The target is chloroplastic 50S ribosomal protein L16 from rosids.

Target sequence: MKGISYRGNRICFGRYALQALEPAWITSRQIEAGRRAMTRNVRRGGKLWVRIFPDKPVTVRPTETRMGSGKGSPEYWVAVVKPGRILYEMSGVAENIARKAISIAASKMPIKTQFIISG

Starting nanobody, numbered sequentially along the chain: EVQLVESGGGLVQAGGSLRLFCAASGFTFSRYSMAWLRQAPGKRREWVADISPLGYGDYADSVKDRFTISRDNAKNTVSLQMNSLKPEDTAIYFCARAPGEWGFDLGGQADGYDYWGQGTQVTVSS

A model of the two together, with the target as the first chain:
Amino acid sequence: MKGISYRGNRICFGRYALQALEPAWITSRQIEAGRRAMTRNVRRGGKLWVRIFPDKPVTVRPTETRMGSGKGSPEYWVAVVKPGRILYEMSGVAENIARKAISIAASKMPIKTQFIISG
Amino acid sequence: EVQLVESGGGLVQAGGSLRLFCAASGFTFSRYSMAWLRQAPGKRREWVADISPLGYGDYADSVKDRFTISRDNAKNTVSLQMNSLKPEDTAIYFCARAPGEWGFDLGGQADGYDYWGQGTQVTVSS
Repeated sequence: MKGISYRGNRICFGRYALQALEPAWITSRQIEAGRRAMTRNVRRGGKLWVRIFPDKPVTVRPTETRMGSGKGSPEYWVAVVKPGRILYEMSGVAENIARKAISIAASKMPIKTQFIISG
Repeated sequence: EVQLVESGGGLVQAGGSLRLFCAASGFTFSRYSMAWLRQAPGKRREWVADISPLGYGDYADSVKDRFTISRDNAKNTVSLQMNSLKPEDTAIYFCARAPGEWGFDLGGQADGYDYWGQGTQVTVSS
């Protein structure tokens, strides 16, 4: 293991983080829901980072019909997440504030996650 | 090198509207959150609004429902539509880049952003 300072499974920016425990495709809507929830719950002070970016397009065929049989346009975007991936990081706030904000973000995720502290 | 250039400021009567623009270059614009901050005479810079890479905006309570932040990733621009302007909106308005890809400064302080424009003056007369 070398050059892991930018690996997605380690805290890189903040003191507190939300970490995935299960694999998932997390939609851009879900990512923004978590980000906005943390922003609103902290209100003042601190910094926040979103560590996943929804760069994978997902094409959905309308109602499973065979009409046209061609590919559809992307319907939505996802971030592909493996267990251990850091989803969000936060710094500059007290631990109890970070834990509360991050727990609300966790409720927006489609998978089990955990709160972790930079060691 | 990162450059942010604001424009669109000016003098406007209370109740009027202005639209500010920020032209960005020198970085992968679509990956960064962007913000508008303002500095009134004799006051510290305060956060006005920010916008995520995906186009979702958040606003300071003092400007919510009057101001709208937007971005055009094809043109590398951020804009701020300011409606129902009040004399207390008088300030130099700055475009700023967040500290890292999809980062946000929640404190609204100058040291929370890594690059700034030169600012554009907005003056709202009674």

Every structure and effect described here rests on a computer prediction of the interface, not on measurement.

## Variant 1: position 98

What does A to P at position 98, in the binder's CDR3, do? Predicted affinity is higher than for the starting design, so this variant becomes the current lead. Neither residue makes steady contact with the target, and binder F104 stops packing against target L48, so the contacts do not explain the gain. Proline may help by restricting the loop's shape.

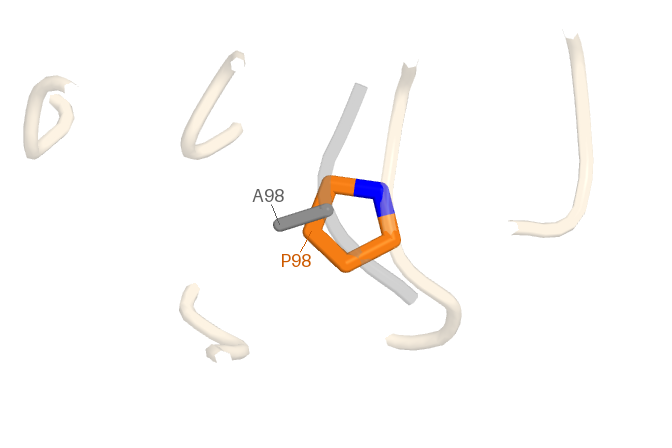
A to P at position 98, with the old side chain gray and the new one orange; target residues, blue in other close-ups, are too distant to appear. Dashes in these pictures mark polar contacts in a single prediction; some don't hold up in repeat predictions, and the text doesn't count them.

## Variant 2: positions 99, 100 and 106

What follows from P to N at position 99, G to K at position 100 and L to I at position 106? The variant scores far below the current lead. Binder K100 gains packing against target F13 and W49, but N99 loses the backbone hydrogen bond to W49. Binder I106 keeps target V42, L48 and the backbone bond to G46, while giving up T39 and G45. These losses may outweigh the gains, though no single edit can be blamed.

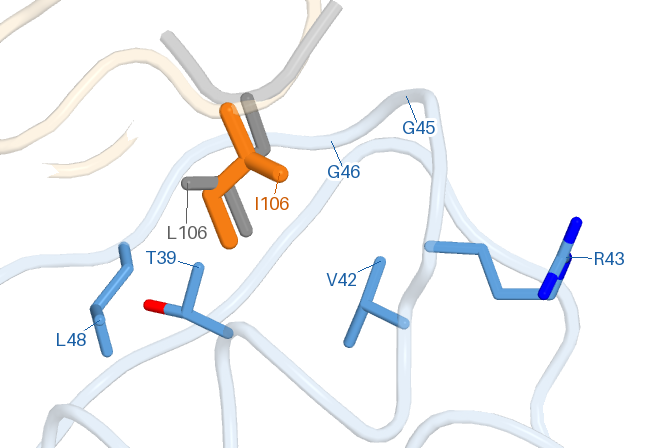
L to I at position 106, beside target T39, V42, G46 and L48.

## Variant 3: positions 103 to 105

How about G to L at position 103, F to I at position 104 and D to Y at position 105? Predicted affinity is about the same, and the edits are not kept. Binder L103 lies against target K47 and W49, where glycine offered little. In exchange, binder I104 loses packing with target R35, and Y105 replaces a salt bridge to target K47 with packing. The effects may cancel.

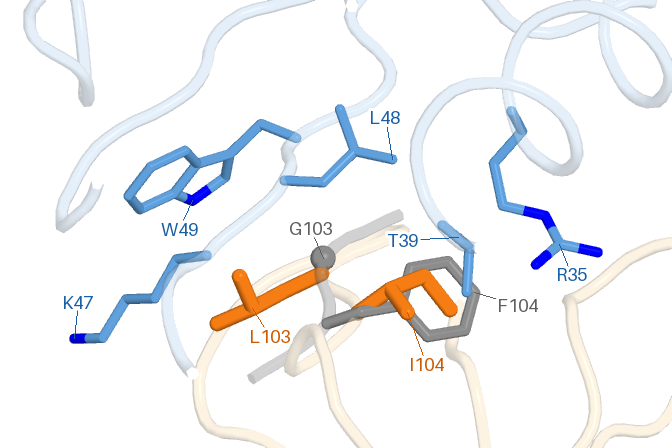
F to I at position 104 and G to L at position 103, with target R35, K47 and W49.

## Variant 4: position 53

What happens with P to M at position 53, in CDR2? Predicted affinity is far lower. Binder P53 rests against target F53, whereas the methionine variant cannot be placed reliably on the target. Proline's compact ring may shape this turn in a way that a long, flexible side chain cannot.

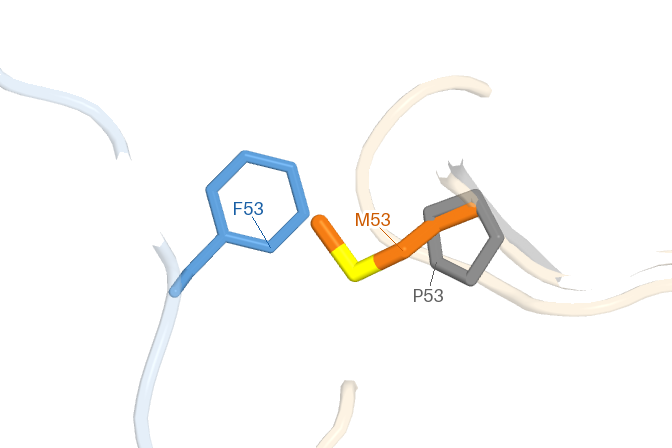
P to M at position 53, overlaid on the earlier design's pose near target F53.

## Variant 5: positions 53 and 104

What if P to M at position 53 comes with F to W at position 104? This pair also scores far below the current lead. The binding arrangement is uncertain, so it is unclear whether tryptophan could keep phenylalanine's contacts with target R35 and L48. Methionine alone already causes a large drop, leaving tryptophan's effect unknown.

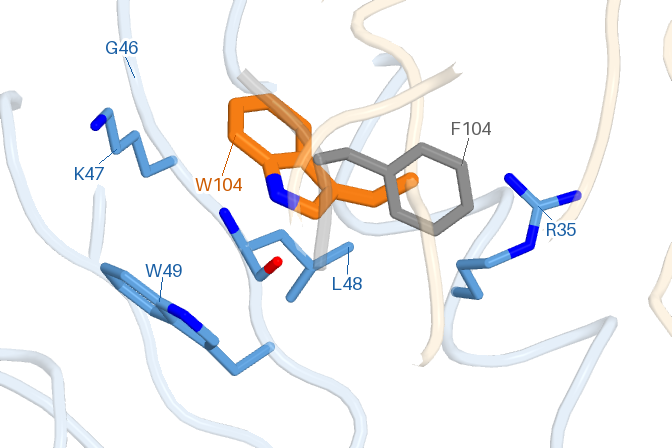
F to W at position 104, with target R35, L48 and W49.

## Variant 6: positions 56, 58 and 98

How do Y to F at position 56, D to E at position 58 and P to A at position 98 fare? Together they score far below the current lead. Binder F56 still touches target E32, while the longer E58 moves its salt bridge from target R35 to R36. That shift may be costly, but the variant also removes the helpful proline at binder position 98.

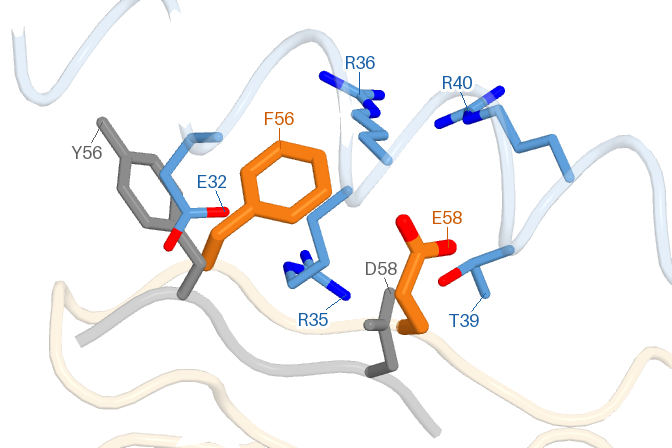
D to E at position 58 and Y to F at position 56, with target E32, R35 and R36.

## Variant 7: position 58

What is the effect of D to N at position 58 alone? Predicted affinity is much lower. Binder D58 forms a salt bridge with target R35, which asparagine only grazes, and binder W102 also loses contact with target E32. Since aspartate and asparagine are similar in size, the negative charge is probably what suits this arginine-bearing stretch of helix.

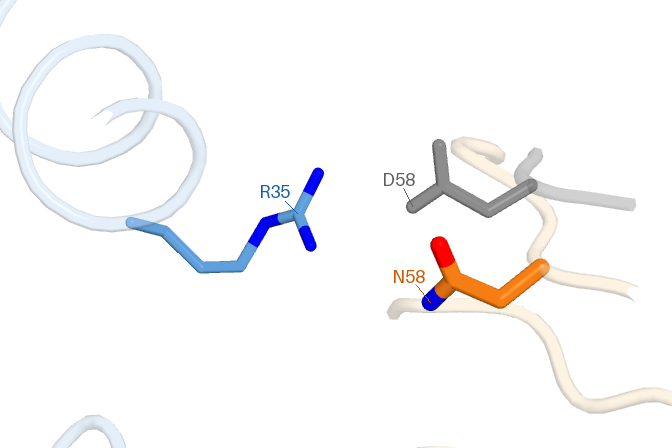
D to N at position 58, next to target R35.

## Variant 8: position 56

How does the design respond to Y to D at position 56? It scores about level with the current lead, which stays in place. Tyrosine's packing against target E32 gives way to salt bridges with target R35 and R36. However, the new carboxylate sits close to the negative E32, and repulsion may offset the attraction.

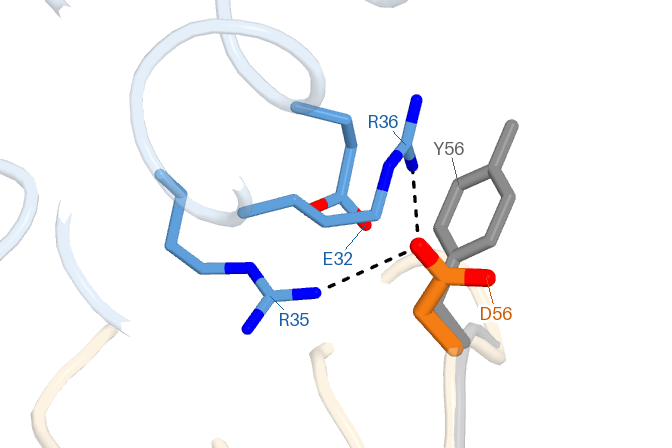
Y to D at position 56, among target E32, R35 and R36.

## Variant 9: positions 103 and 105

What comes of G to F at position 103 with D to L at position 105? The variant scores above the current lead, and both edits carry forward. Binder F103 lays a ring against target K47 and W49, where glycine had no side chain to offer. Binder L105 gives up the salt bridge to target K47 and hardly reaches the surface. Covering the tryptophan and lysine's hydrocarbon stem plausibly repays that loss, although neither edit is tested alone.

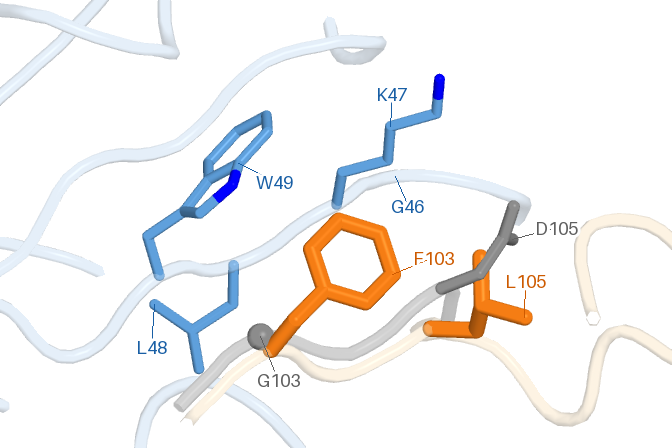
G to F at position 103 and D to L at position 105, along target G46 to W49.

## Variant 10: positions 102, 103 and 109

What about W to V at position 102, F to W at position 103 and Q to H at position 109? Predicted affinity is far lower, and no dependable binding arrangement emerges. In the current lead, binder W102 covers target V50 and F53, F103 covers target K47 and W49, and Q109 hydrogen bonds to target G46. Valine may be too small to replace tryptophan, but any of these edits could contribute.

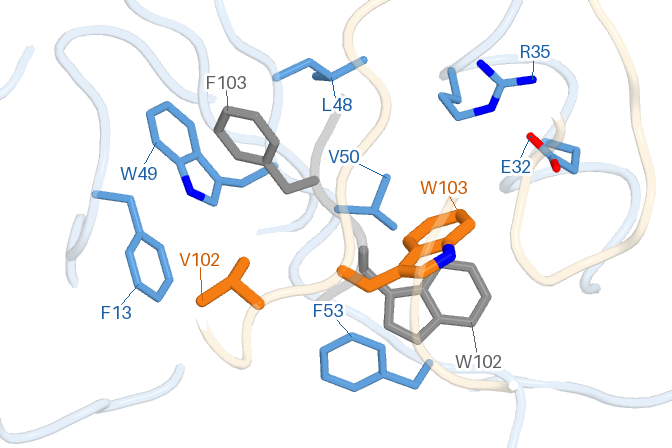
W to V at position 102 and F to W at position 103, overlaid on the earlier pose near target W49, V50 and F53.

## Variant 11: positions 52, 104 and 107

Where do S to H at position 52, F to D at position 104 and G to K at position 107 leave the design? It scores far below the current lead, with a placement too uncertain to interpret. The edits remove the serine that hydrogen bonds to target E32 and the ring that contacts target R35, L48 and V50. They also add a positive charge where glycine skims target R43 and R44, which might repel it.

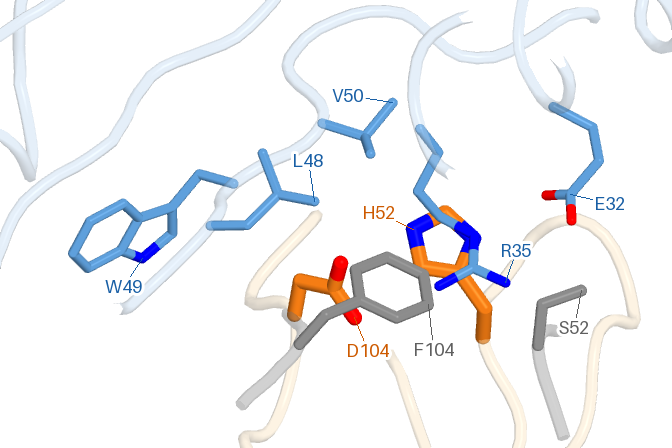
F to D at position 104 and S to H at position 52, with target E32, R35, L48 and V50.

## Variant 12: positions 102 and 104

What do W to L at position 102 and F to L at position 104 change? Predicted affinity is much lower. Both leucines keep the backbone hydrogen bonds to target V50 and L48 and most packing partners, although binder L104 no longer reaches target V50. The contacts hardly explain so large a drop; perhaps broad aromatic rings fill this surface more completely.

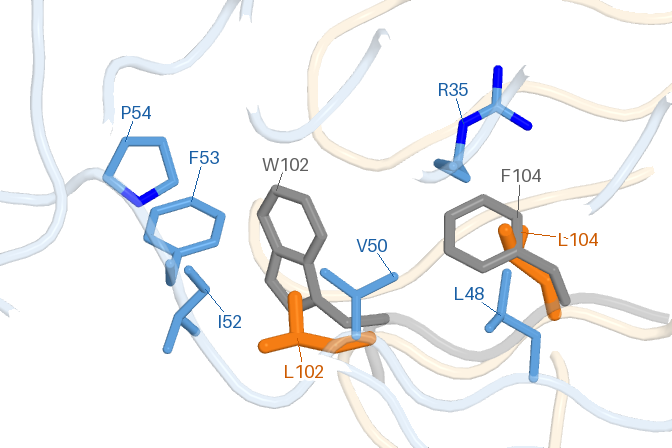
W to L at position 102 and F to L at position 104, with target R35, L48, V50 and F53.

## Variant 13: positions 33, 56 and 102

What results from S to A at position 33, Y to T at position 56 and W to Y at position 102? Predicted affinity is higher, and this variant becomes the current lead. Binder Y102 keeps tryptophan's contacts with target V50 and F53, adding packing with I31 and a hydrogen bond to E32. Binder T56 hydrogen bonds to target E32, where tyrosine only packed, and touches R36. Binder position 33 has no steady contact before or after. Hydroxyl groups likely suit the target's glutamate, but the gain belongs to the edits as a set.

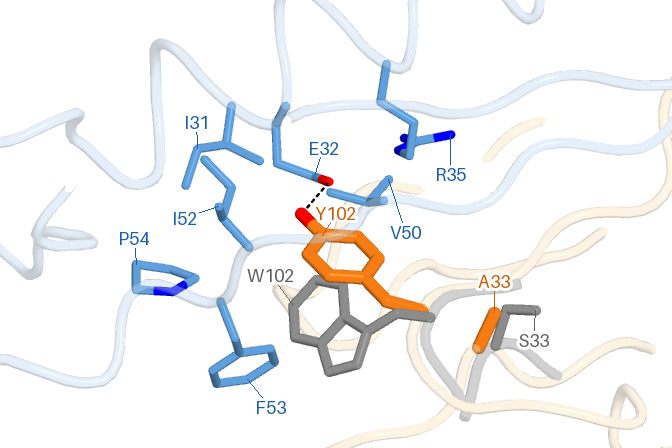
W to Y at position 102 and S to A at position 33, with target I31, E32, V50 and F53.

## Variant 14: positions 106, 107 and 109

How does a variant with L to Q at position 106, G to Q at position 107 and Q to L at position 109 compare? It scores far below the current lead. Binder Q106 and Q107 add hydrogen bonds to the backbone of target V42 and T39. However, position 106 loses leucine's packing with target T39, K47 and L48, and binder L109 leaves target G45 and G46. The new polar contacts seem a poor exchange for hydrophobic coverage.

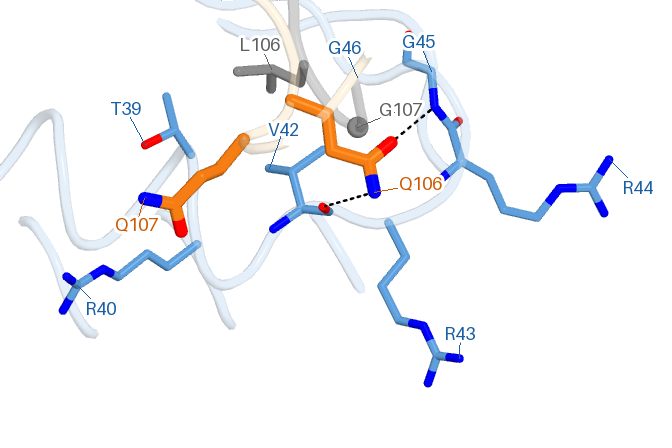
L to Q at position 106 and G to Q at position 107, near target T39, V42, R43 and G46.

## Variant 15: positions 54, 103 and 104

What happens with L to F at position 54, F to A at position 103 and F to Y at position 104? The predicted affinity is far lower. Binder F54 keeps target P54 but loses S28, E32 and F53, and A103 is too short to cover target K47 and W49. Binder Y104 retains its partners and adds target V50, so the losses at the other positions look the likelier cause.

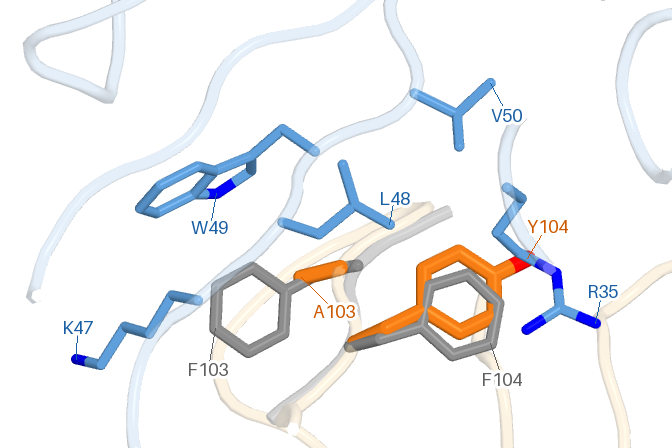
F to Y at position 104 and F to A at position 103, with target R35, K47, W49 and V50.

## Variant 16: position 109

What does Q to G at position 109 do? Predicted affinity is essentially unchanged, and the current lead keeps glutamine. Glycine gives up packing against target G45 and a hydrogen bond to the G46 backbone. These contacts apparently add little, which suggests that the drop in variant 14 owes more to binder positions 106 and 107.

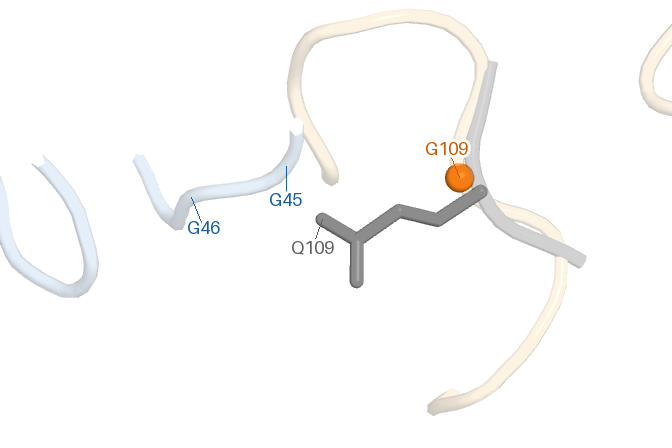
Q to G at position 109, beside target G45 and G46.

## Variant 17: positions 102 and 107

How do Y to V at position 102 and G to D at position 107 fare? The pair scores far below the current lead and cannot be positioned with confidence. Valine lacks both the ring that meets target I31, V50 and F53 and the hydroxyl that suits E32. This fits a preference for an aromatic residue, though replacing the glycine beside the target's V42 to G45 loop may also matter.

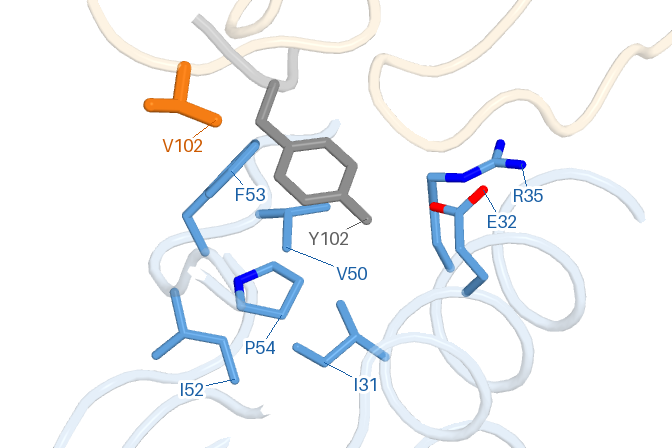
Y to V at position 102, overlaid on the earlier pose near target I31, E32, V50 and F53.

## Variant 18: position 54

What is the effect of L to Y at position 54? Predicted affinity is lower. Tyrosine keeps target S28, E32 and P54 but loses F53. Binder Y102 also loses its packing with target I31 and its hydrogen bond to E32, as it does in variant 15. A ring at position 54 may therefore disturb the fit of CDR3.

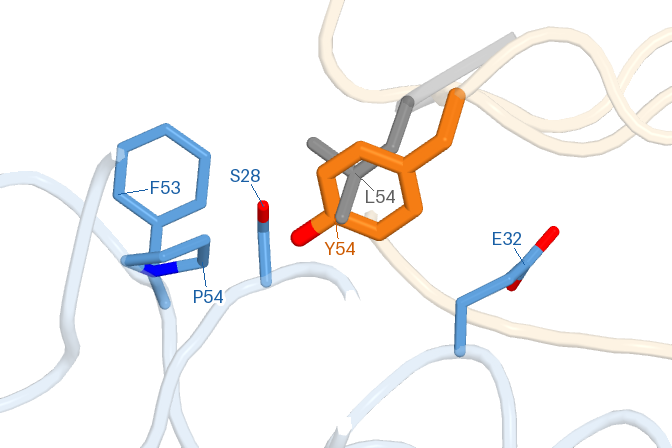
L to Y at position 54, with target S28, E32, F53 and P54.

## What this target wants

The overall best is variant 13, which scores far above the starting design and has a confidently predicted interface. It carries S to A at position 33, Y to T at position 56, A to P at position 98, W to Y at position 102, G to F at position 103 and D to L at position 105.

Final sequence: EVQLVESGGGLVQAGGSLRLFCAASGFTFSRYAMAWLRQAPGKRREWVADISPLGTGDYADSVKDRFTISRDNAKNTVSLQMNSLKPEDTAIYFCARPPGEYFFLLGGQADGYDYWGQGTQVTVSS

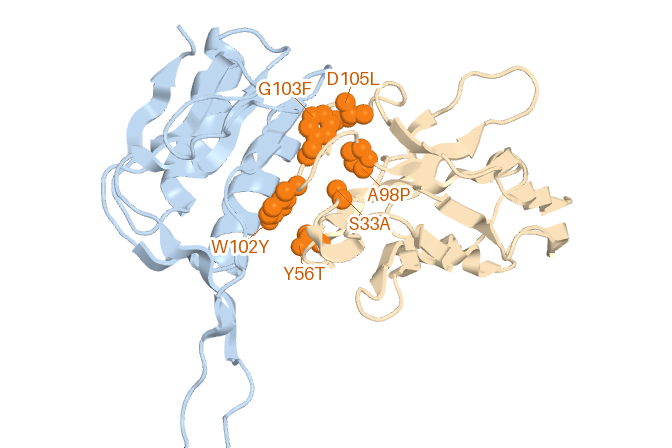
The final complex, with the target pale blue, the binder pale orange and side chains that differ from the start as orange spheres.

The predictions favor a CDR3 whose backbone at positions 102, 104 and 106 pairs with target V50, L48 and G46, with substantial side chains covering the adjacent surface. Binder position 102 does best with an aromatic ring, and tyrosine also hydrogen bonds to target E32. The best design places F103 against target K47 and W49, F104 against target R35 and L48, and L106 against target T39, V42 and L48. These preferences are inferred from combined edits.

In CDR2, the predictions favor aspartate at 58 facing target R35, proline at 53 and leucine at 54 near target F53, and possibly small hydroxyl side chains at 52 and 56 beside target E32. Proline at binder position 98 helps without steady contact, while the salt bridge from 105 and the side chain at 109 appear dispensable.

The changes to avoid, by these predictions, are neutralizing binder position 58, putting methionine at 53 or an aromatic ring at 54, shrinking 102 to an aliphatic residue, and trading the hydrophobic packing around 106 for polar contacts.